Scientist: The target is a pyridoxamine 5'-phosphate oxidase N-terminal domain-containing protein from unclassified Phycisphaerae: MSRHFGGSAELESRTELTKRLKTFFDRQRLAVLSTQKRNRPYASLVAFAVTDDFKSFVFATPRTTRKYANIMASSRAALLIDNRSNRASDFRKAMAVTAVGTVRELRKSPRNRLIRLYTDKHSHLKDFVKSPTCAVMCLEAETLHIVDRFQHVIELHLDR

The starting minibinder is: GKLRIRVYDVNKDELKEEEIEMEELWKLVVNNFGDGTFDFDAMMEIFEILKKYGFGDNIIELDVEVEKDENGNTTVTITVIRPSSQ

Modelled complex:
């Protein structure tokens, strides 16, 4: 990443996009989770946290839920975060992001960085996360689909 | 159509459900399901309606499910996942 504008406009745009995404994710607390199923919509509103590289989206759910069963049967999923309905004064910052990838269950450990990331953001959910009925899940994002208020579409591919 | 509300108490590991008539909520779900998409604004509106009617002050998660039976009857099930009230 260039610290000076001696590079192309693409480099400057990526830097600004990264900054916008970080601010966006830091301010948003809820996501819509879509799990894969045949001919039945399964939608859930869940609390989320994301790593600074945008590759890992953490959420938690009881193991008894249909979404957990769906994930165990087919791990492909998507998370949608959207602030376009907020009353932001700067509409250029409004966006919706869909993270697409594969979900895995995290091992619960005091040393698990991803679980700490989640509970640091959602401190009121610490007891929920500790419950044996709770599965902590991570969507490993492969692609972010970003749409702003003017319907500009950005597809960001995340390297693994 | 039928609308079911389920409340899952994560502390007691209990699920309680009732069949209710709330046409506003039923229509909101069905109308957003009809094109095969279910957007963030629709989920947030469902969330706010549930808070207004006292179903979830501390909602952790909200699940929405639409089922059609063999006769074409539509059942909407909304599950509210929350801790025990104190």
């Amino acid at each position: 990443m260039s610290r000076h504008f001696g590079g192309s406009a693409e480099l400057e745009s990526r830097t600004e996009l990264t900054k916008r995404l970080k601010t966006f994710f830091d301010r948003q607390r809820l996501a819509v989770l879509s799990t894969q199923k045949r001919n039945r919509p399964y939608a859930s509103l869940v609390a989320f946290a994301v790593t600074d590289d945008f590759k890992s989206f953490v959420f938690a759910t009881p193991r008894t839920t249909r979404k957990y069963a769906n994930i165990m049967a087919s791990s492909r999923a998507a998370l949608l975060i959207d602030n376009r309905s907020n009353r932001a004064s700067d509409f250029r910052k409004a966006m919706a992001v869909t993270a697409v990838g594969t979900v895995r269950e995290l091992r619960k450990s005091p040393r698990n960085r991803l679980i700490r990331l989640y509970t640091d953001k959602h401190s009121h959910l610490k007891d929920f996360v500790k419950s044996p009925t709770c599965a902590v899940m991570c969507l490993e994002a492969e692609t972010l689909h970003i749409v702003d208020r003017f319907q500009h579409v950005i597809e960001l591919h995340l390297d693994r | 159509g039928k609308l079911r509300i389920r409340v899952y108490d994560v502390n007691k590991d209990e699920l309680k459900e009732e069949e209710i008539e709330m046409e506003e909520l039923w229509k909101l779900v069905v109308n957003n399901f009809g094109d095969g998409t279910f957007d963030f604004d629709a989920m947030m509106e469902i969330f706010e309606i549930l808070k207004k009617y006292g179903f979830g002050d501390n909602i952790i998660e909200l699940d929405v499910e639409v089922e059609k039976d063999e006769n074409g009857n539509t059942t909407v099930t909304i599950t509210v996942i929350r801790p025990s009230s104190q």

How does it sit?

Colleague: Every structure and change in binding here is computed, not measured. The binder's third strand pairs with a target strand, its Leu62 and Val64 making backbone hydrogen bonds to the target's Leu45 and Ala43. Its second helix lays Phe40, Met43, Met44 and Phe47 on a hydrophobic patch around the target's Leu30, Val32 and Leu45.

Scientist: Which direction does predicted binding move with N31D, E61Q and P83L?

Colleague: Upward, so this becomes the baseline. The binder's Glu61 has a salt bridge to the target's Lys67 and a hydrogen bond to Thr61. Gln61 instead hydrogen-bonds to Lys67 and the Ala60 backbone, still touching Val46. Leu83 reaches the target's Phe128, where proline has no steady contact. Position 31 stays off the interface, and the binder's Phe40 loses the target's Leu80. Either new contact could help, but neither is isolated.

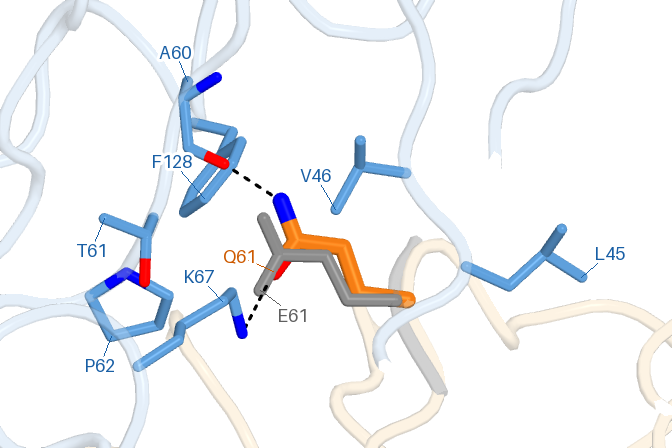
E61Q near the target's Val46, Ala60, Thr61 and Lys67, with the old side chain gray, the new one orange and target residues blue. Dashes in these pictures mark polar contacts in a single prediction; the text follows the consensus of the predictions, so the two can differ.

Scientist: Up, down or flat: modelled binding after F38P, E45K and N73E?

Colleague: Flat, so the baseline stays. The binder's loop residue Phe38 touches the target's Ala43, and proline keeps that contact while adding Val32. Phe40 regains the target's Leu80, and binder positions 45 and 73 make no steady contact. The aromatic ring at 38 seems dispensable.

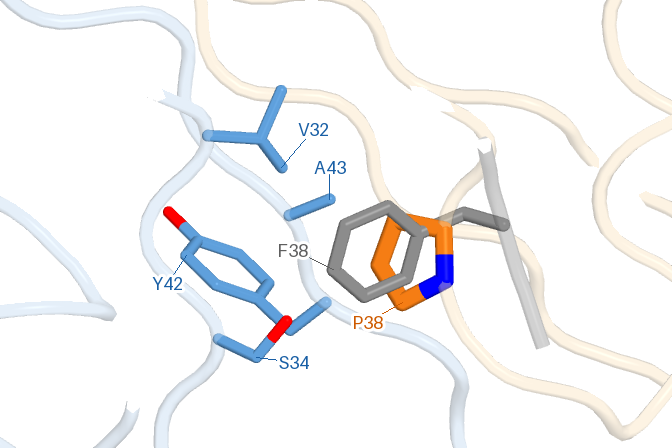
F38P beside the target's Val32, Ser34 and Ala43.

Scientist: Is the M43V, I60V, L62Y variant expected to be a poorer binder than the baseline?

Colleague: Yes, far poorer. The binder's Met43 spans the target's Val32, Ala43, Ser44 and Leu45, while the shorter valine reaches only Val32 and Leu45. The binder's Val60 keeps isoleucine's contacts, and Tyr62 keeps the backbone bond while leaning on Leu45. Phe40 trades the target's Leu30 for Leu80, and Tyr8 gains a hydrogen bond to its Thr133. An underfilled patch or crowding by Tyr62 could explain the drop.

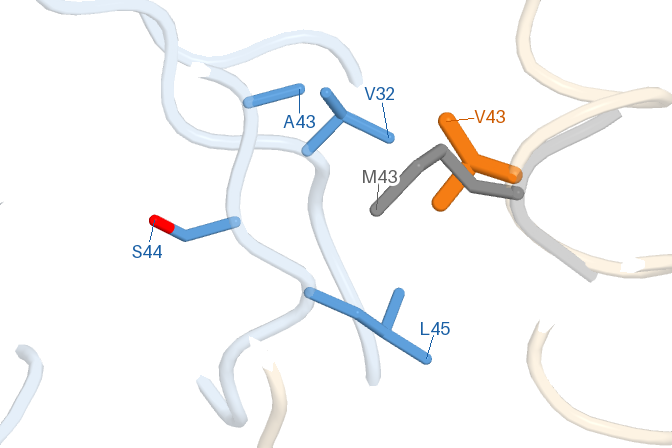
M43V against the target's Val32, Ala43, Ser44 and Leu45.

Scientist: Predicted verdict on L62V alone?

Colleague: Neutral, and it isn't kept. Both residues hydrogen-bond to the target's Leu45 through the backbone, which valine, a good strand former, can supply just as well.

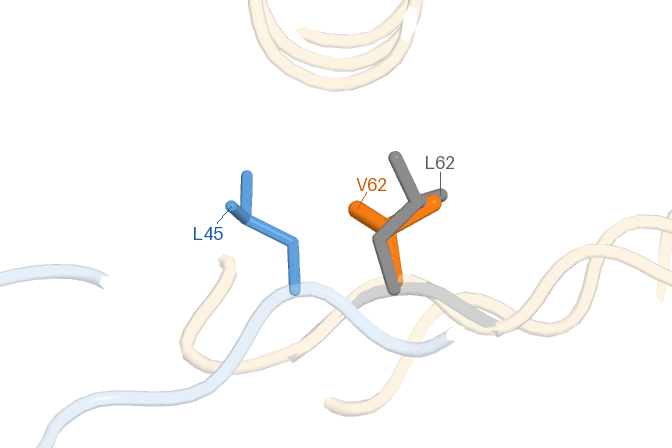
L62V next to the target's Leu45.

Scientist: Which way does computed binding go with M43N, F47M and E65D?

Colleague: Sharply downward, with no reliable placement to read new contacts from. In the baseline, the binder's Met43 and Phe47 cover the target's Leu45, and Glu65 touches its Tyr42 and pairs with Arg66. I suspect the polar asparagine in a hydrophobic patch, though all three mutations alter the interface.

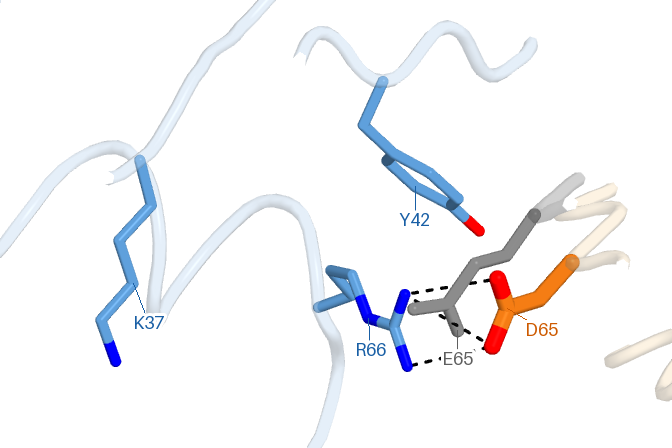
E65D near the target's Lys37, Tyr42 and Arg66.

Scientist: And after F33Q, D63N and E67D, is the prediction up, down or flat?

Colleague: Far down, and the binder's position becomes uncertain. Its Phe33 and Glu67 only graze the target, but Asp63 hydrogen-bonds to the target's Tyr42 and Ser44 and forms a salt bridge with Lys67. Asparagine lacks the charge for that bridge. That may be the cost, although replacing Phe33 could also disturb the binder's fold.

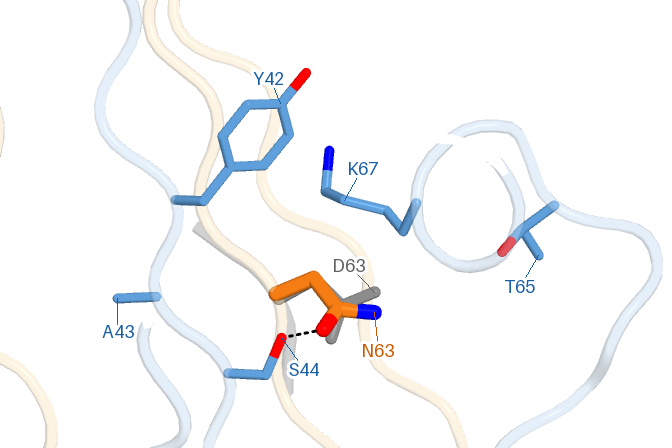
D63N among the target's Tyr42, Ser44 and Lys67.

Scientist: Do V10I, M44F and L62M make a poorer predicted binder?

Colleague: Yes, a poorer one. The binder's Ile10 adds the target's Pro62 to its Phe128 contact, and Met62 adds side-chain contact with Leu45. But Phe44 touches Leu30 and Ser85, where methionine touches Leu30 and Leu45. The binder's Asp41 also loses its hydrogen bond to Ser85 and sits near the target's like-charged Asp82. The rigid ring may be shifting the helix.

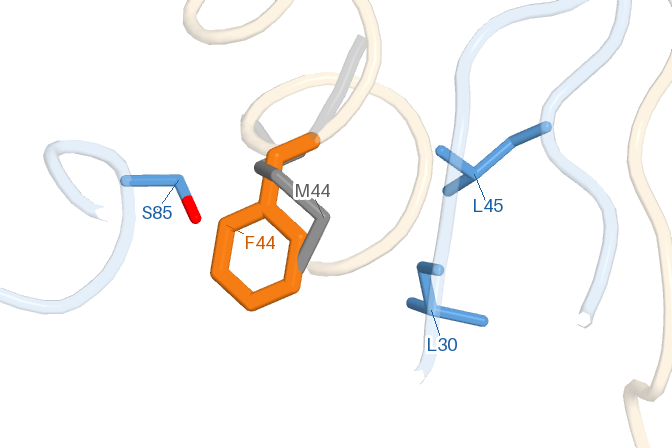
M44F near the target's Leu30, Leu45 and Ser85.

Scientist: What is the modelled verdict on D13E?

Colleague: Neutral, so the baseline holds. Aspartate in the binder's second strand just brushes the target's Thr133, and the longer glutamate rests against it. That peripheral contact apparently adds little.

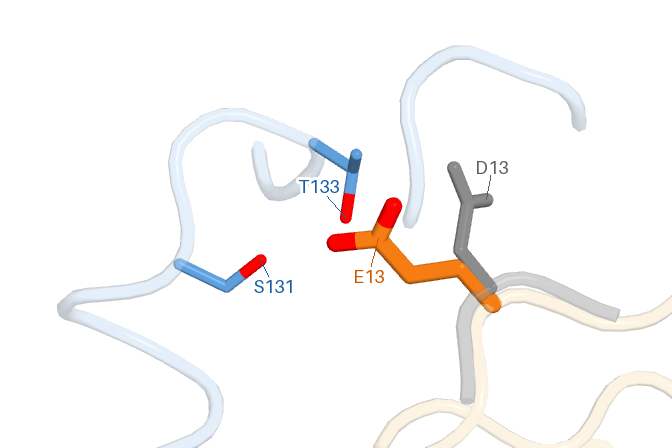
D13E near the target's Ser131 and Thr133.

Scientist: Where does expected binding move with F38H, F47M and L62V?

Colleague: Nowhere, so none is kept. Beyond phenylalanine's contact with the target's Ala43, the binder's His38 hydrogen-bonds to Ser34 and touches Pro41 and Tyr42. Met47 covers the target's Leu45 as Phe47 does, and Val62 keeps the strand pairing. More contacts need not mean stronger predicted binding.

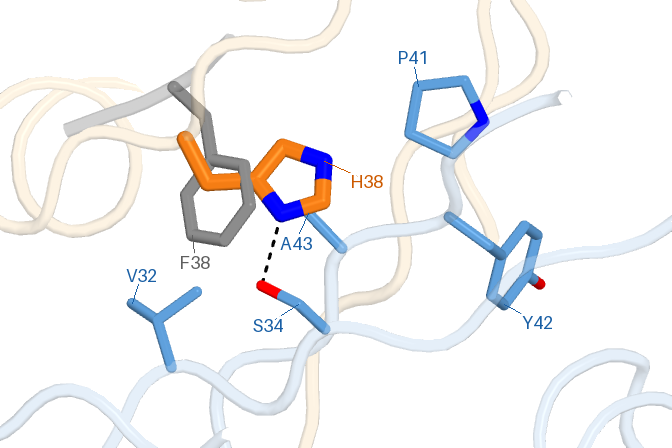
F38H beside the target's Ser34, Pro41, Tyr42 and Ala43.

Scientist: Up, down or flat in the prediction for V29A, F38P and L62V?

Colleague: Up, and this step sets a new baseline. Binder position 29, in the first helix, has no steady contact either way. Pro38 gives up the target's Ala43 and skims Val32, Ser34 and Leu80, Val62 holds its backbone bond, and Phe40 recovers Leu80. Similar changes appear in flat steps, so contacts don't explain the gain. It may come from Ala29 or from the combination.

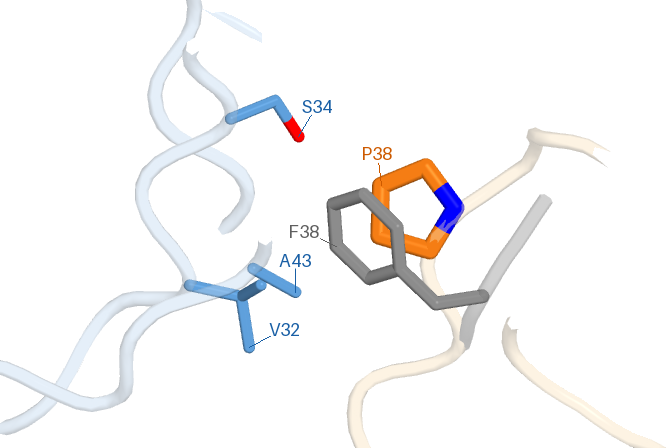
F38P near the target's Val32, Ser34 and Ala43.

Scientist: Is Q61H a poorer binder than this baseline, as modelled?

Colleague: Yes, much poorer, with no trustworthy docking. This lone mutation removes the binder's glutamine that hydrogen-bonds to the target's Ala60 backbone and Lys67. A shorter, stiffer histidine probably can't reach those partners in the same way.

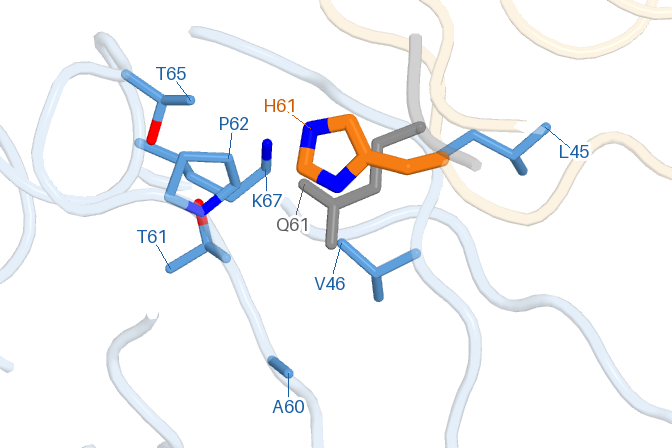
Q61H among the target's Val46, Ala60 and Lys67.

Scientist: The computed verdict on E65D, E67D and I81V?

Colleague: Neutral, and the baseline stands. The binder's Asp65 stays against the target's Tyr42 but swaps glutamate's salt bridge with Arg66 for one with Arg40. Asp67 also pairs with Arg40, which Glu67 only grazes. The binder's Val81 keeps the target's Pro62 but loses Thr65. This basic edge seems to accept either acid, which casts suspicion on the mutations accompanying E65D and E67D earlier.

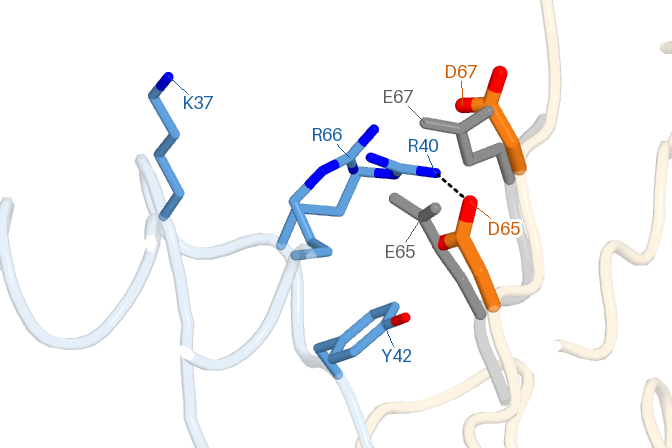
E65D and E67D near the target's Arg40, Tyr42 and Arg66.

Scientist: Which direction is predicted for Q61F, I81L and L83H?

Colleague: Steeply downward, and no arrangement is convincing. In the baseline, the binder's Ile81 touches the target's Pro62 and Thr65, and Leu83 touches Phe128. Both could matter, but phenylalanine at 61 cannot make glutamine's side-chain hydrogen bonds, and histidine alone already fares badly there.

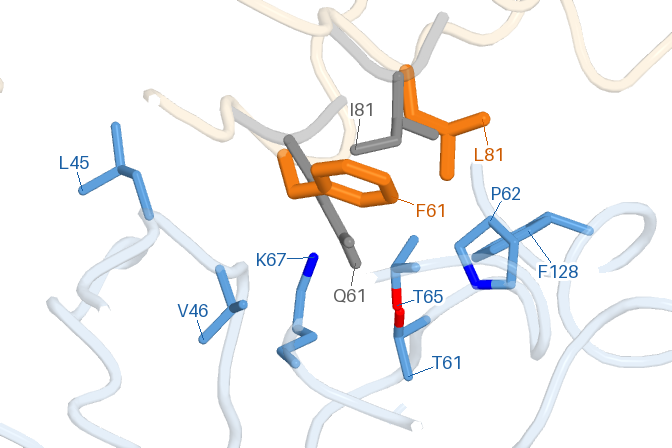
Q61F and I81L near the target's Val46, Pro62, Thr65 and Lys67.

Scientist: Is computed binding up, down or flat after Y8R, F40W and D63R?

Colleague: Well down, and the complex is too uncertain to show contacts. The binder's Tyr8 normally rests on the target's Pro62, and Phe40 nestles among the target's Leu30, Ala31, Val32, Leu80, Ile81 and Asp82. Tryptophan may be too bulky there, while Arg63 would put a positive charge beside the target's Lys67. Any of these could be responsible.

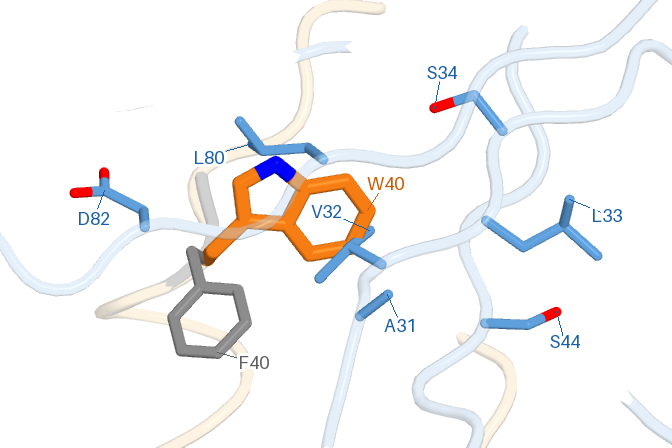
F40W, laid onto the earlier design's pose, near the target's Ala31, Val32, Leu80 and Asp82.

Scientist: Should we expect a poorer binder from M44F, F47M and I81K?

Colleague: Yes, a far poorer one, without a dependable binding position. The binder's Met47 is tolerated in an earlier step, whereas Phe44 appears in an earlier loss, where it leaves the target's Leu45. Lys81 also puts a charge where isoleucine meets the target's Pro62 and Thr65. Those two are the likelier causes.

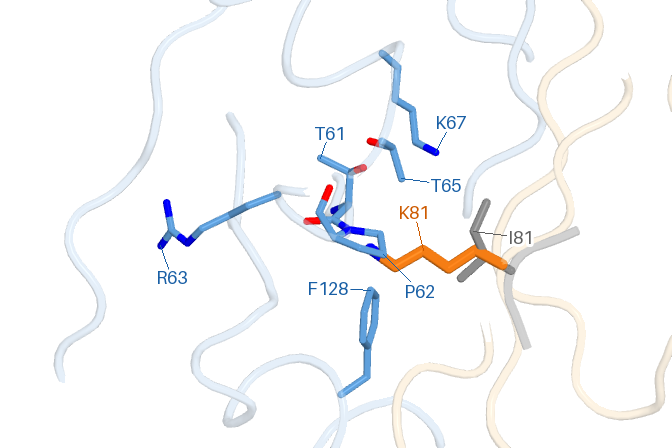
I81K, laid onto the earlier design's pose, near the target's Pro62, Arg63 and Thr65.

Scientist: What verdict does the prediction give P38Q, F40Y and I60L?

Colleague: Detrimental. The binder's Gln38 settles on the target's Ser34, which proline skims. Tyr40 keeps phenylalanine's contacts and adds a hydrogen bond to the Leu30 backbone. Leu60, though, loses the target's Leu125 and keeps only Phe128, which the binder's Leu83 no longer reaches. Thinner hydrophobic cover there, or the cost of burying a hydroxyl, may outweigh the new bond.

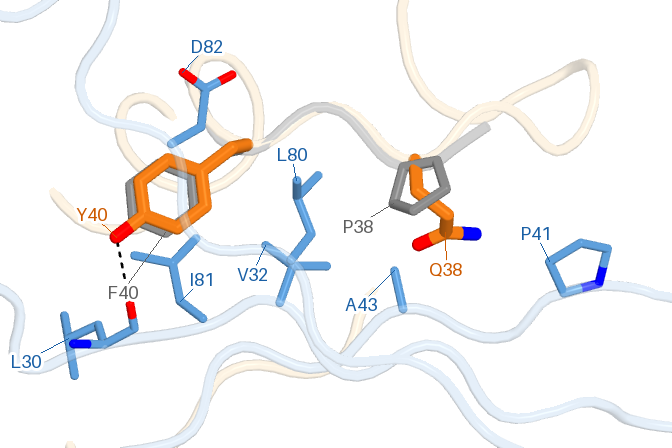
F40Y and P38Q near the target's Leu30, Val32, Leu80 and Asp82.

Scientist: Which way does modelled binding move with R82D?

Colleague: Upward, making it the baseline. Neither residue at this position in the binder's fourth strand steadily touches the target, so contacts don't explain it. A more negative binder might suit a site bearing the target's Arg40, Arg66 and Lys67, but that is an inference.

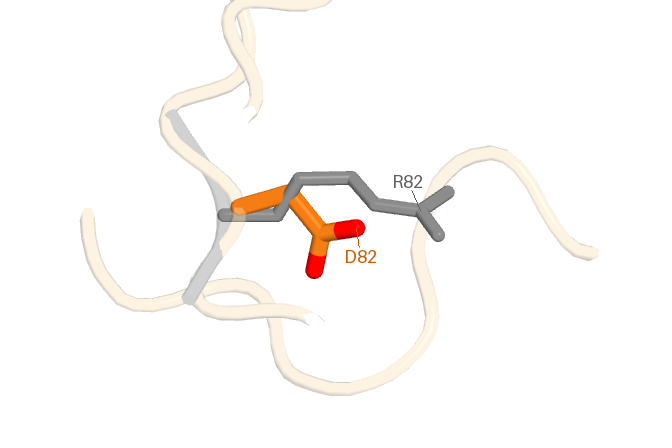
R82D, with no target residue close enough to be drawn.

Scientist: Up, down or flat: expected binding after Y8F, F47I and I60Q?

Colleague: Down a long way, with no credible placement. The binder's Phe8 drops the hydroxyl from the ring that meets the target's Pro62, and Ile47 changes the shape covering Leu45. Gln60 puts a polar group where isoleucine touches the target's Leu125 and Phe128. That looks the likeliest mismatch, but it isn't tested alone.

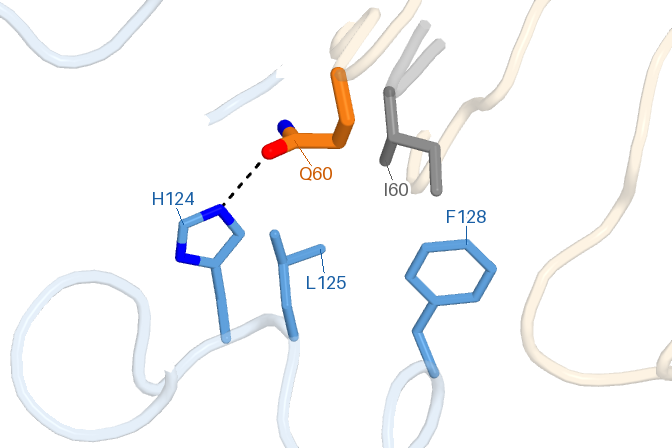
I60Q beside the target's His124, Leu125 and Phe128.

Scientist: Which design comes out best overall?

Colleague: The one carrying V29A, N31D, F38P, E61Q, L62V, R82D and P83L. It is predicted to bind far better than the start, with a confidently modelled interface, though Leu83's contact with the target's Phe128 is no longer evident. Its sequence is: GKLRIRVYDVNKDELKEEEIEMEELWKLAVDNFGDGTPDFDAMMEIFEILKKYGFGDNIIQVDVEVEKDENGNTTVTITVIDLSSQ

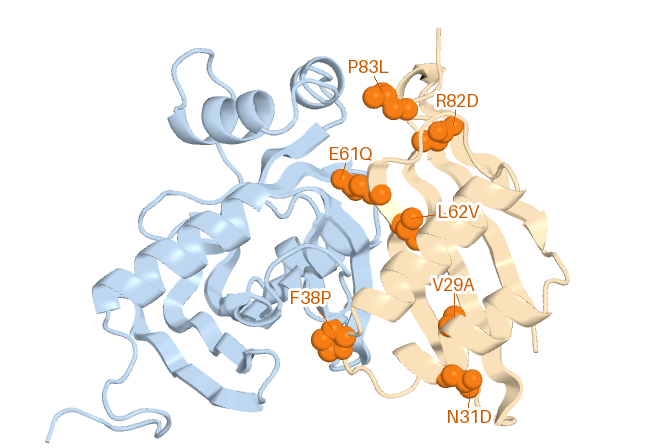
The final complex, with the target pale blue, the binder pale orange and side chains that differ from the start as orange spheres.

Scientist: So what does this target want from a binder?

Colleague: The predictions favor a strand whose positions 62 and 64 pair with the target's Leu45 and Ala43 backbone, with leucine or valine at 62. Along it, they favor Ile60 against the target's Leu125 and Phe128, Gln61 bonding to Ala60 and Lys67, Asp63 pairing with Lys67, and an acid at 65 facing the arginines.

They also favor hydrophobic cover: the binder's Phe40, Met43, Met44 and phenylalanine or methionine at 47 over the target's Leu30, Val32 and Leu45, with Tyr8 and Ile81 on its Pro62. Binder position 38 is permissive, and aspartate beats arginine at 82.

The clearest thing to avoid is a ring at binder position 61, where histidine alone causes a large predicted loss. On evidence from combined mutations only, avoid losing the negative charge at 63, shortening Met43, adding bulk at 40, 44 or 62, and putting polar side chains at 43, 60 or 81.